The target is trafficking protein particle complex subunit 2-like protein from Dictyostelium discoideum. Its binding site is mostly helical, with a hydrophobic middle, an acidic end, and a neighbouring strand and loops.

Target sequence: MKKIVCVAIVGKGNNPLFIQDFSSSITDENKLKLHYIVHCSLDIIEDKPGSNKKLPSDMYLGLLYPTEDYKVYGYLTNTKIKFIIVVLDTSDIKDSDLKLFFKRLQTLFINTTSNPFYKPNSKVESKKFLQEVTNLVPSL

Starting nanobody: QLQLVESGGGLVQAGGSMRLSCAASGTAIISLAGWHRQAPGKQRELVAKISRGRTDYDDSVKGRFTISRDNTKNTVYLQMNSLKVEDTAVYYCAAMGRGDILEFYWGQGTQVTVSS

The predicted pose of the binder on its target:
Amino acid sequence: MKKIVCVAIVGKGNNPLFIQDFSSSITDENKLKLHYIVHCSLDIIEDKPGSNKKLPSDMYLGLLYPTEDYKVYGYLTNTKIKFIIVVLDTSDIKDSDLKLFFKRLQTLFINTTSNPFYKPNSKVESKKFLQEVTNLVPSL
Amino acid sequence: QLQLVESGGGLVQAGGSMRLSCAASGTAIISLAGWHRQAPGKQRELVAKISRGRTDYDDSVKGRFTISRDNTKNTVYLQMNSLKVEDTAVYYCAAMGRGDILEFYWGQGTQVTVSS
């Protein structure tokens, strides 16, 4: 059973780098709503206190905004990469578990973007990365 | 918490221009808005979307269509230039509204017909 329905990674310039749904029965309509939720989250992240600090640090943002069916959580790296996860609203998840999940996701992202064939700020299209994220999702 | 009403559709000759409007009313604030279209026998597809910090366009309309918003009128626009017969569709406004929760809304649609 997967609590996470979507994982998104968005670049410093608000360009999508990775977006993947994980719902077992996602419809085209729900996939559209998830993309809208991710896009809307970018403005919400920008409004969070500390998002523009001079001394950059990684920042767990917590709950960005609830929706009817989902809770949306954010994490901002010191390089202004945005990690967004969309989770079923009925899930009872501790902040400590979310922080750990984001740190593990960040490790996977750093490893794949350190590959010499990866072009900076481009979409992450590695099948290995997709598999690693897919394996990470149930840990929440 | 939002109602979205599209206007501005109709018949236009290929190469022409048309401007669609999406007026929002209600208690929620538009956070993100977009235009979608559905041609006969096809699935509804994204045309453009706009938030405070970002616009996105489908590749088929880049350079021809411009999405914009006027927060004082709570209205979203789609300026369509260099129209092609292939742009014929029902155009739908969509938005994420911010109230107690973030919710997704559709308008009722407006017909755009591009004749050769």
């Amino acid at each position: 059973m997967k609590k996470i329905v979507c994982v998104a990674i968005v670049g410093k310039g608000n360009n999508p780098l990775f977006i993947q749904d994980f719902s077992s029965s996602i419809t085209d309509e729900n996939k559209l709503k998830l993309h809208y939720i991710v896009h809307c989250s970018l403005d919400i992240i920008e409004d969070k206190p500390g998002s523009n600090k001079k001394l950059p640090s990684d920042m767990y943002l917590g709950l960005l905004y609830p929706t009817e069916d989902y809770k949306v959580y954010g994490y901002l790296t010191n390089t202004k990469i945005k990690f967004i996860i969309v989770v079923l609203d009925t899930s009872d998840i501790k902040d400590s578990d979310l922080k750990l999940f984001f740190k593990r996701l960040q490790t996977l992202f750093i490893n794949t973007t350190s590959n010499p064939f990866y072009k900076p700020n481009s979409k992450v299209e590695s099948k290995k990365f997709l598999q690693e994220v897919t394996n990470l999702v149930p840990s929440l | 918490q939002l109602q979205l009403v599209e206007s501005g559709g109709g018949l236009v000759q290929a190469g022409g221009s048309m401007r669609l409007s999406c007026a929002a009313s209600g208690t929620a604030i538009i956070s993100l808005a977009g235009w979608h279209r559905q041609a006969p026998g096809k699935q509804r597809e994204l045309v453009a979307k706009i938030s405070r910090g970002r616009t996105d366009y489908d590749d088929s309309v880049k350079g021809r269509f411009t999405i914009s918003r006027d927060n004082t009128k709570n209205t979203v626009y789609l300026q369509m230039n260099s129209l092609k017969v292939e742009d014929t569709a029902v155009y739908y406004c969509a938005a994420m509204g911010r109230g107690d929760i973030l919710e997704f809304y559709w308008g009722q649609g407006t017909q755009v017909t591009v004749s050769s």

Numbering runs sequentially along each chain, without an antibody scheme. All structures here are predicted, and the outcomes are computed from them rather than measured. Each trial makes swaps in the parent, the best design so far, and is compared with it.

Trial 1: What does G53R+D100S+I101T+F104L do to the starting design?

Prediction: The combination is deleterious and is dropped. Arg53 in CDR2 gains salt bridges to target Glu46 and Asp47, but in CDR3, Thr101 loses target Glu68 and Leu104 loses target Leu32. The lost packing may outweigh the new charge pairs, though no single swap can be blamed.

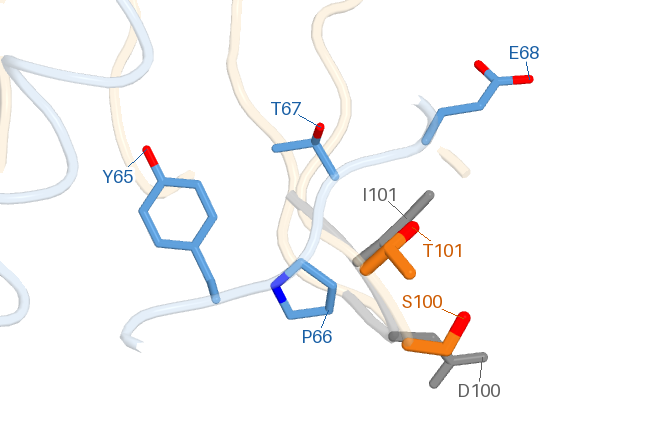
I101T and D100S beside target Pro66, Thr67 and Glu68, with old side chains gray, new ones orange and target residues blue. Dashes in these pictures mark polar contacts in a single prediction; only those that persist from model to model count as bonds in the text.

Trial 2: How does S31M+G53R+L102F fare?

Prediction: These swaps are beneficial and enter the parent. Phe102 in CDR3 keeps leucine's contacts with target Cys40, Tyr65 and Pro66 and also reaches Ile44. Arg53 pairs with target Asp47, while Met31 in CDR1 only grazes the surface. Fuller hydrophobic packing and complementary charge could both contribute.

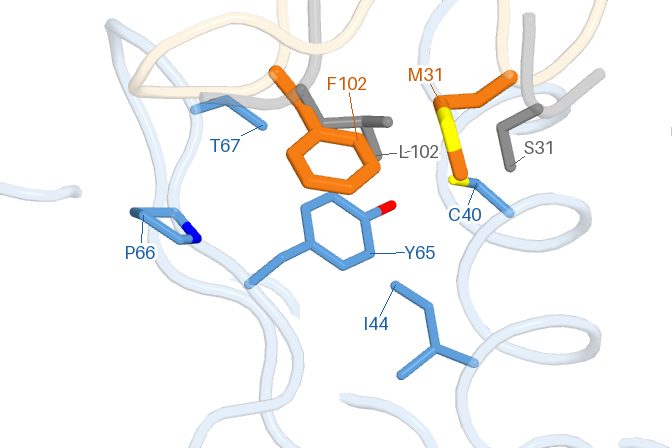
L102F and S31M with target Cys40, Ile44 and Tyr65.

Trial 3: What follows from L32V in CDR1?

Prediction: It is slightly helpful, so the parent takes it. Valine still rests against target Tyr36 and His39 and adds Cys40, suggesting that a compact hydrophobic side chain fits this part of the helix a little better.

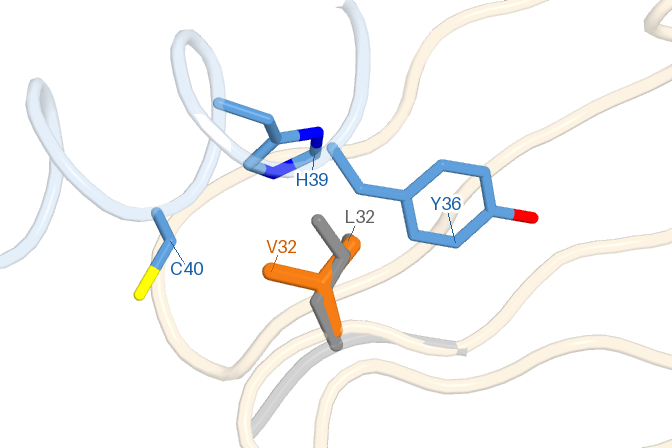
L32V with target Tyr36, His39 and Cys40.

Trial 4: What about K49V+R53Y+R54H+F104T?

Prediction: This set is very harmful, and the parent stays. In CDR2, replacing both arginines trades salt bridges to target Asp43, Glu46 and Asp47 for hydrogen bonds and packing, and Val49 loses target Tyr36. Thr104 gives up phenylalanine's hold on target Lys33 and Tyr36. Any of these losses could matter.

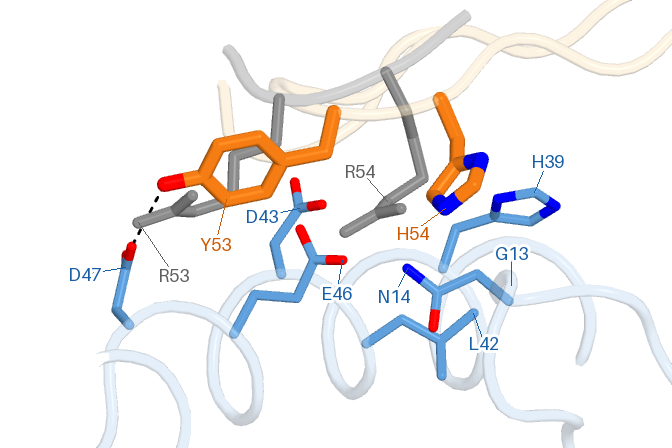
R53Y and R54H near target Asn14, Asp43, Glu46 and Asp47.

Trial 5: What does F104V do alone?

Prediction: The swap is strongly deleterious and is discarded. Valine touches target Lys33 and Tyr36 just as phenylalanine does, so its partners do not explain the drop. Several framework contacts vanish, including binder His36 packing against target Tyr36, which hints that the shorter side chain changes how the nanobody sits.

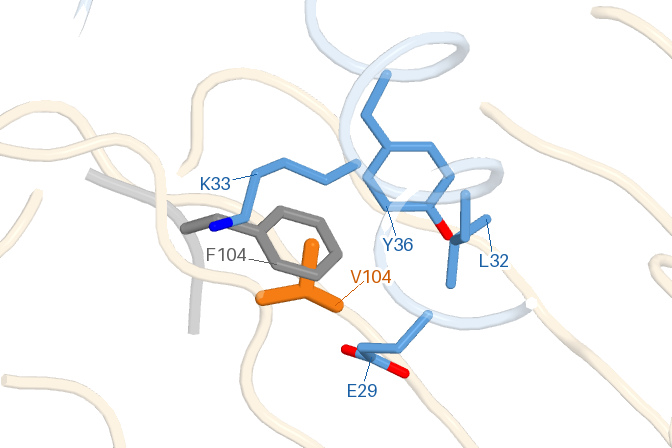
F104V with target Lys33 and Tyr36.

Trial 6: How does CDR3 respond to M96F+I101V?

Prediction: The pair is slightly beneficial and is carried forward. Phe96 keeps methionine's contacts with target Tyr36 and Ile37 and extends to Cys40, Tyr65 and Thr67. Val101 stays on target Pro66, exchanging Glu68 for Thr67. A ring spanning helix and strand plausibly helps, but its effect is not isolated.

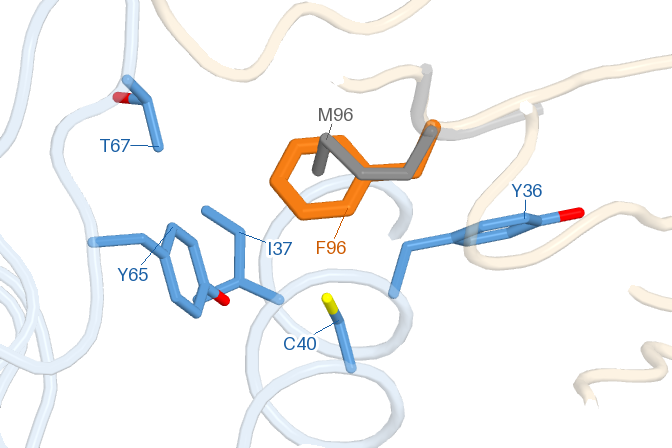
M96F among target Tyr36, Ile37, Cys40, Tyr65 and Thr67.

Trial 7: What happens with G34F+R53H+F104D?

Prediction: The result is very harmful, leaving the parent unchanged. The complex cannot be modelled reliably, so the new contacts are unknown. In the parent, the Gly34 backbone in CDR1 bonds to target Tyr36, Arg53 pairs with target acids, and Phe104 lies against target Lys33 and Tyr36. Crowding, lost charge pairing or a buried carboxylate could each be responsible.

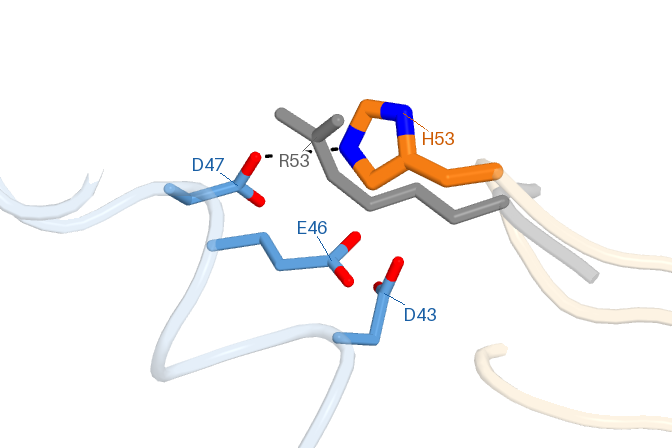
R53H with target Asp43, Glu46 and Asp47.

Trial 8: What is the effect of the reversion R53G?

Prediction: It is slightly deleterious, so arginine stays. Glycine only brushes target Asp43 and forfeits the salt bridges to Glu46 and Asp47. This single swap suggests that arginine makes a modest contribution at the acidic end of the helix.

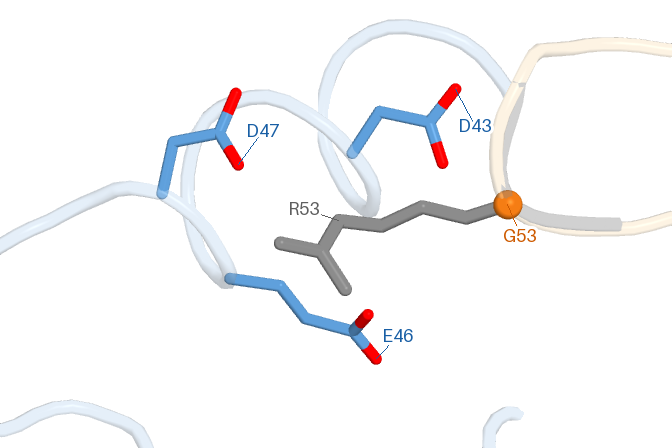
R53G beside target Asp43, Glu46 and Asp47.

Trial 9: Does V101T change anything?

Prediction: The swap is neutral, and the parent keeps valine. Threonine has a similar shape and meets the same target residues, Pro66 and Thr67, so this spot appears to tolerate a hydroxyl.

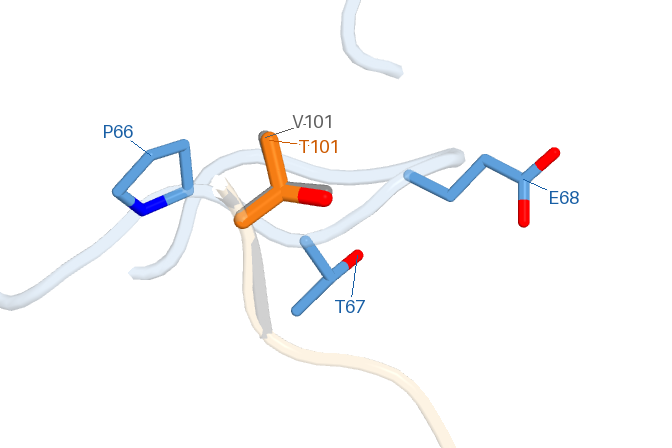
V101T with target Pro66, Thr67 and Glu68.

Trial 10: Where does K49Y+R52Y+V101T lead?

Prediction: Together they are harmful and are set aside. Tyr49 adds contact with target His35 but lacks lysine's hydrogen bond to His39. Tyr52 in CDR2 trades a salt bridge to target Asp47 for a backbone bond to Asp43, and binder Ser51 loses target His39. Since V101T alone is harmless, the tyrosines are the likelier cause.

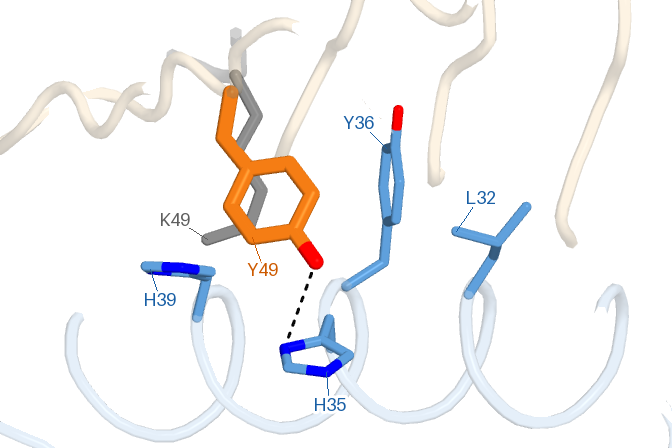
K49Y with target His35, Tyr36 and His39.

Trial 11: And A33Y+K49S+R52K?

Prediction: This group is deleterious and is not kept. Tyr33 in CDR1, like alanine, hardly meets target Tyr36, and Lys52 preserves the salt bridge to target Asp47. Ser49 hydrogen-bonds to target His35 and His39 but loses lysine's packing against Tyr36 and His39, which may be the cost.

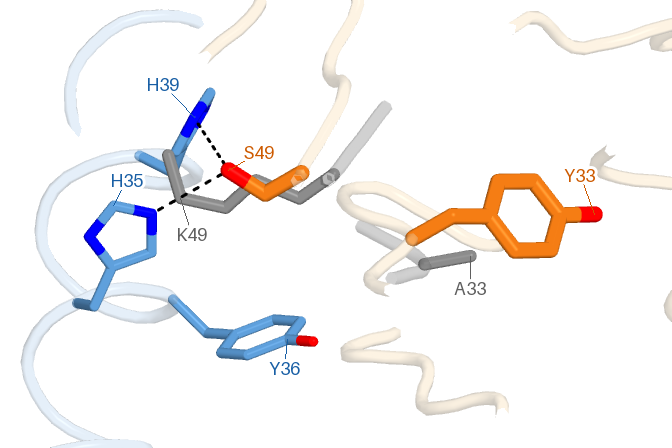
K49S and A33Y near target His35, Tyr36 and His39.

Trial 12: What comes of V32N+I50Y+R54Q+F96W?

Prediction: The effect is strongly deleterious, so the parent stands. Asn32 replaces valine's hydrophobic packing with hydrogen bonds, and Gln54 loses salt bridges to target Asp43 and Glu46. Trp96 retains phenylalanine's partners and adds target Lys33, while position 50 stays peripheral. Polarity at binder position 32 is one suspect among several.

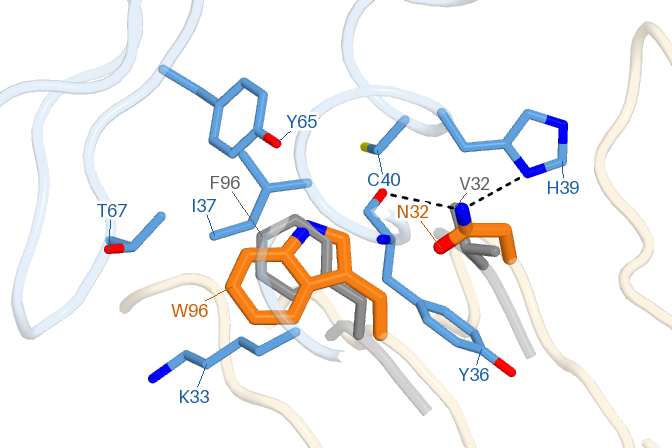
F96W and V32N with target Lys33, Tyr36, His39 and Cys40.

Trial 13: How does D56Y in CDR2 compare?

Prediction: It is harmless but brings no gain, and is left out. Aspartate only skims target His39 and tyrosine finds no lasting partner, as expected for a position at the margin of the interface.

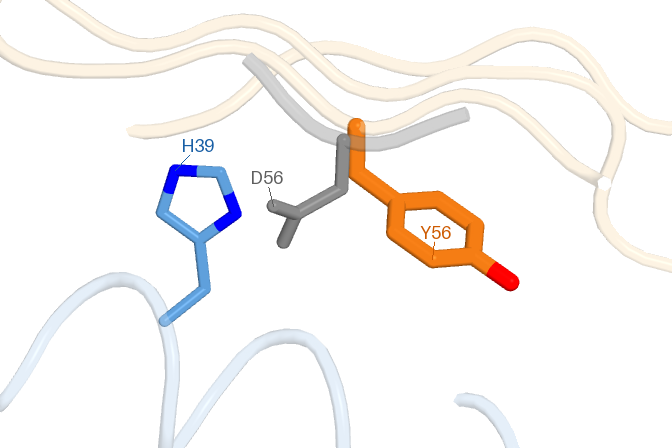
D56Y with target His39.

Trial 14: What does V32T do?

Prediction: This swap is very harmful, and valine remains. Threonine still touches target Tyr36 and His39 but loses Cys40, while binder Lys49 and Ser51 lose their hydrogen bonds to target His39. With size nearly unchanged, polarity is the likely problem, consistent with the asparagine result.

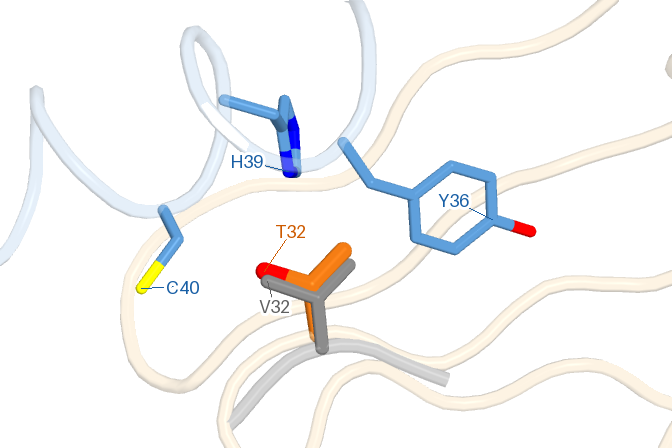
V32T beside target Tyr36, His39 and Cys40.

Trial 15: How does A33M+R54I turn out?

Prediction: The pair is neutral and is not adopted. Ile54 gives up salt bridges to target Asp43 and Glu46, but keeps packing against His39 and Leu42, reaches Asn14 and bonds to His39 through its own backbone. Met33 scarcely touches the target. The gains may simply offset the losses.

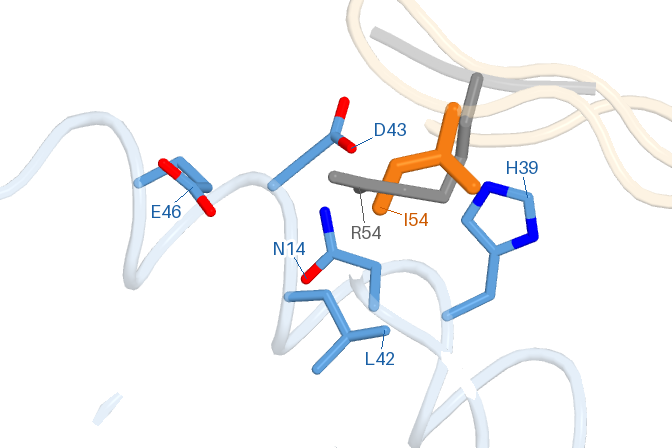
R54I with target Asn14, His39, Leu42, Asp43 and Glu46.

Trial 16: What if V101Y puts a ring in CDR3?

Prediction: The change is neutral, so the parent is retained. Tyrosine lies against target Pro66 and Thr67 as valine does, and its extra bulk finds no new partner.

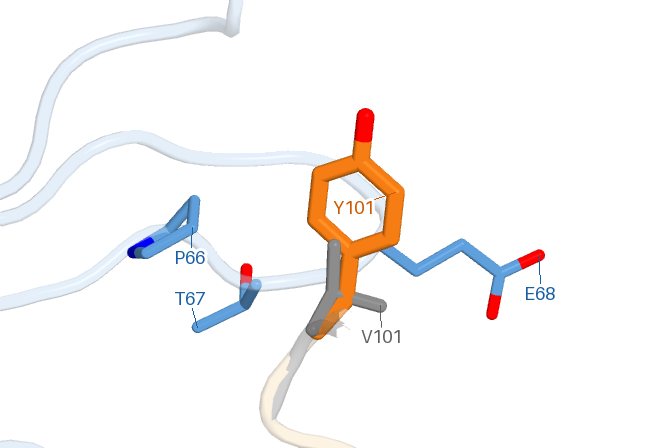
V101Y near target Pro66, Thr67 and Glu68.

Trial 17: What results from R54I+D100P+E103K+F104L?

Prediction: This combination is slightly helpful and becomes the parent. In CDR3, Lys103 turns a like-charge encounter with target Glu68 into a salt bridge. Ile54 again packs against target Asn14, His39 and Leu42, Leu104 keeps target Lys33 and Tyr36, and Pro100 makes little contact. The charge reversal is an appealing explanation, but it is never tested alone.

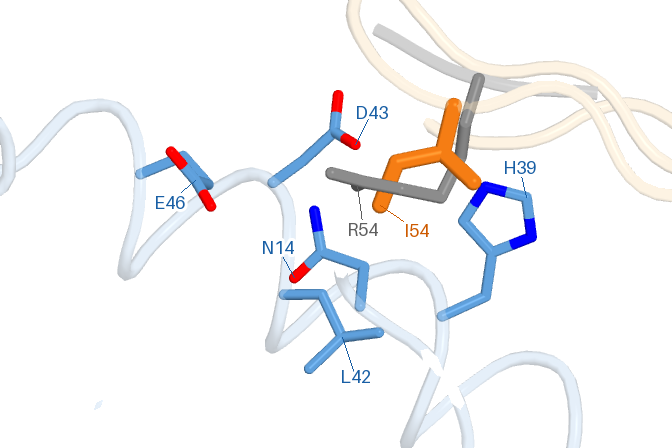
R54I beside target Asn14, His39 and Leu42.

Trial 18: What do the reversions R53G+F96M+F102L do?

Prediction: They are strongly deleterious and are rejected. Gly53 loses the salt bridge to target Asp47, Met96 loses target Tyr65, and Leu102 loses target Ile44 despite gaining other contacts. R53G alone costs little in an earlier parent, which suggests that one or both rings matter.

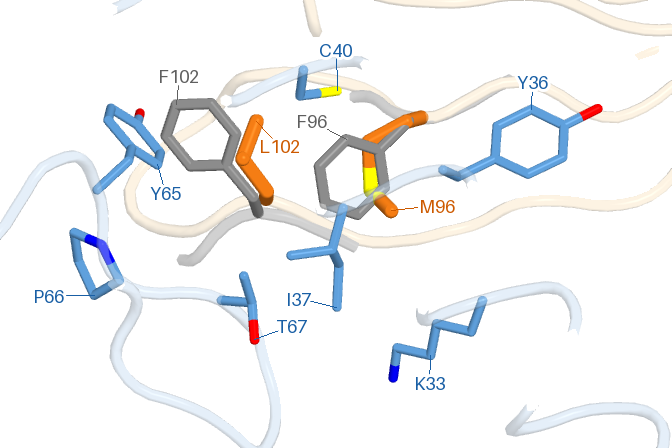
F102L and F96M with target Tyr36, Ile37, Cys40 and Tyr65.

The best design comes from trial 17 and carries S31M+L32V+G53R+R54I+M96F+D100P+I101V+L102F+E103K+F104L. It is predicted to be far better than the start, with a confidently modelled interface.

Final nanobody: QLQLVESGGGLVQAGGSMRLSCAASGTAIIMVAGWHRQAPGKQRELVAKISRRITDYDDSVKGRFTISRDNTKNTVYLQMNSLKVEDTAVYYCAAFGRGPVFKLYWGQGTQVTVSS

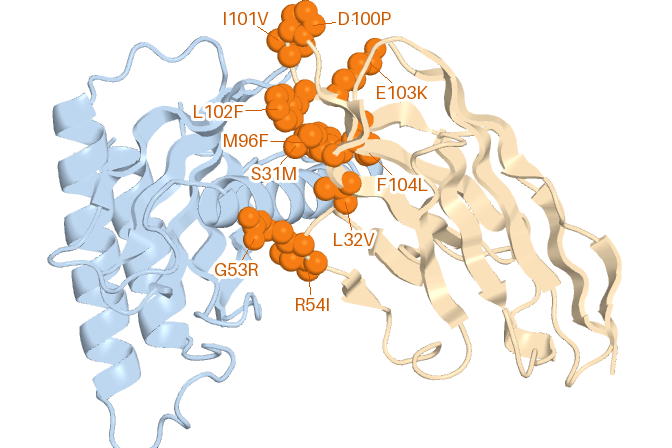
The final complex, with the target pale blue, the binder pale orange and side chains that differ from the start as orange spheres.

Against this target, the predictions favor hydrophobic cover over target Tyr36, Cys40, Ile44 and Tyr65. The binder supplies it with a compact valine at 32, phenylalanines at 96 and 102, and phenylalanine or leucine at 104. Around that core they favor positive charge, with binder Arg52 and Arg53 facing target Asp47 and binder Lys103 facing target Glu68, although only Arg53 is tested alone. Binder Lys49 and Ser51 sit against target His39, and every set that replaces Lys49 fares worse.

Binder position 54 appears to accept arginine or isoleucine, 101 takes valine, threonine or tyrosine, and 56 seems to matter little. The predictions argue against a polar side chain at 32, a short one at 104, and removing the CDR3 rings at 96 and 102 together with Arg53.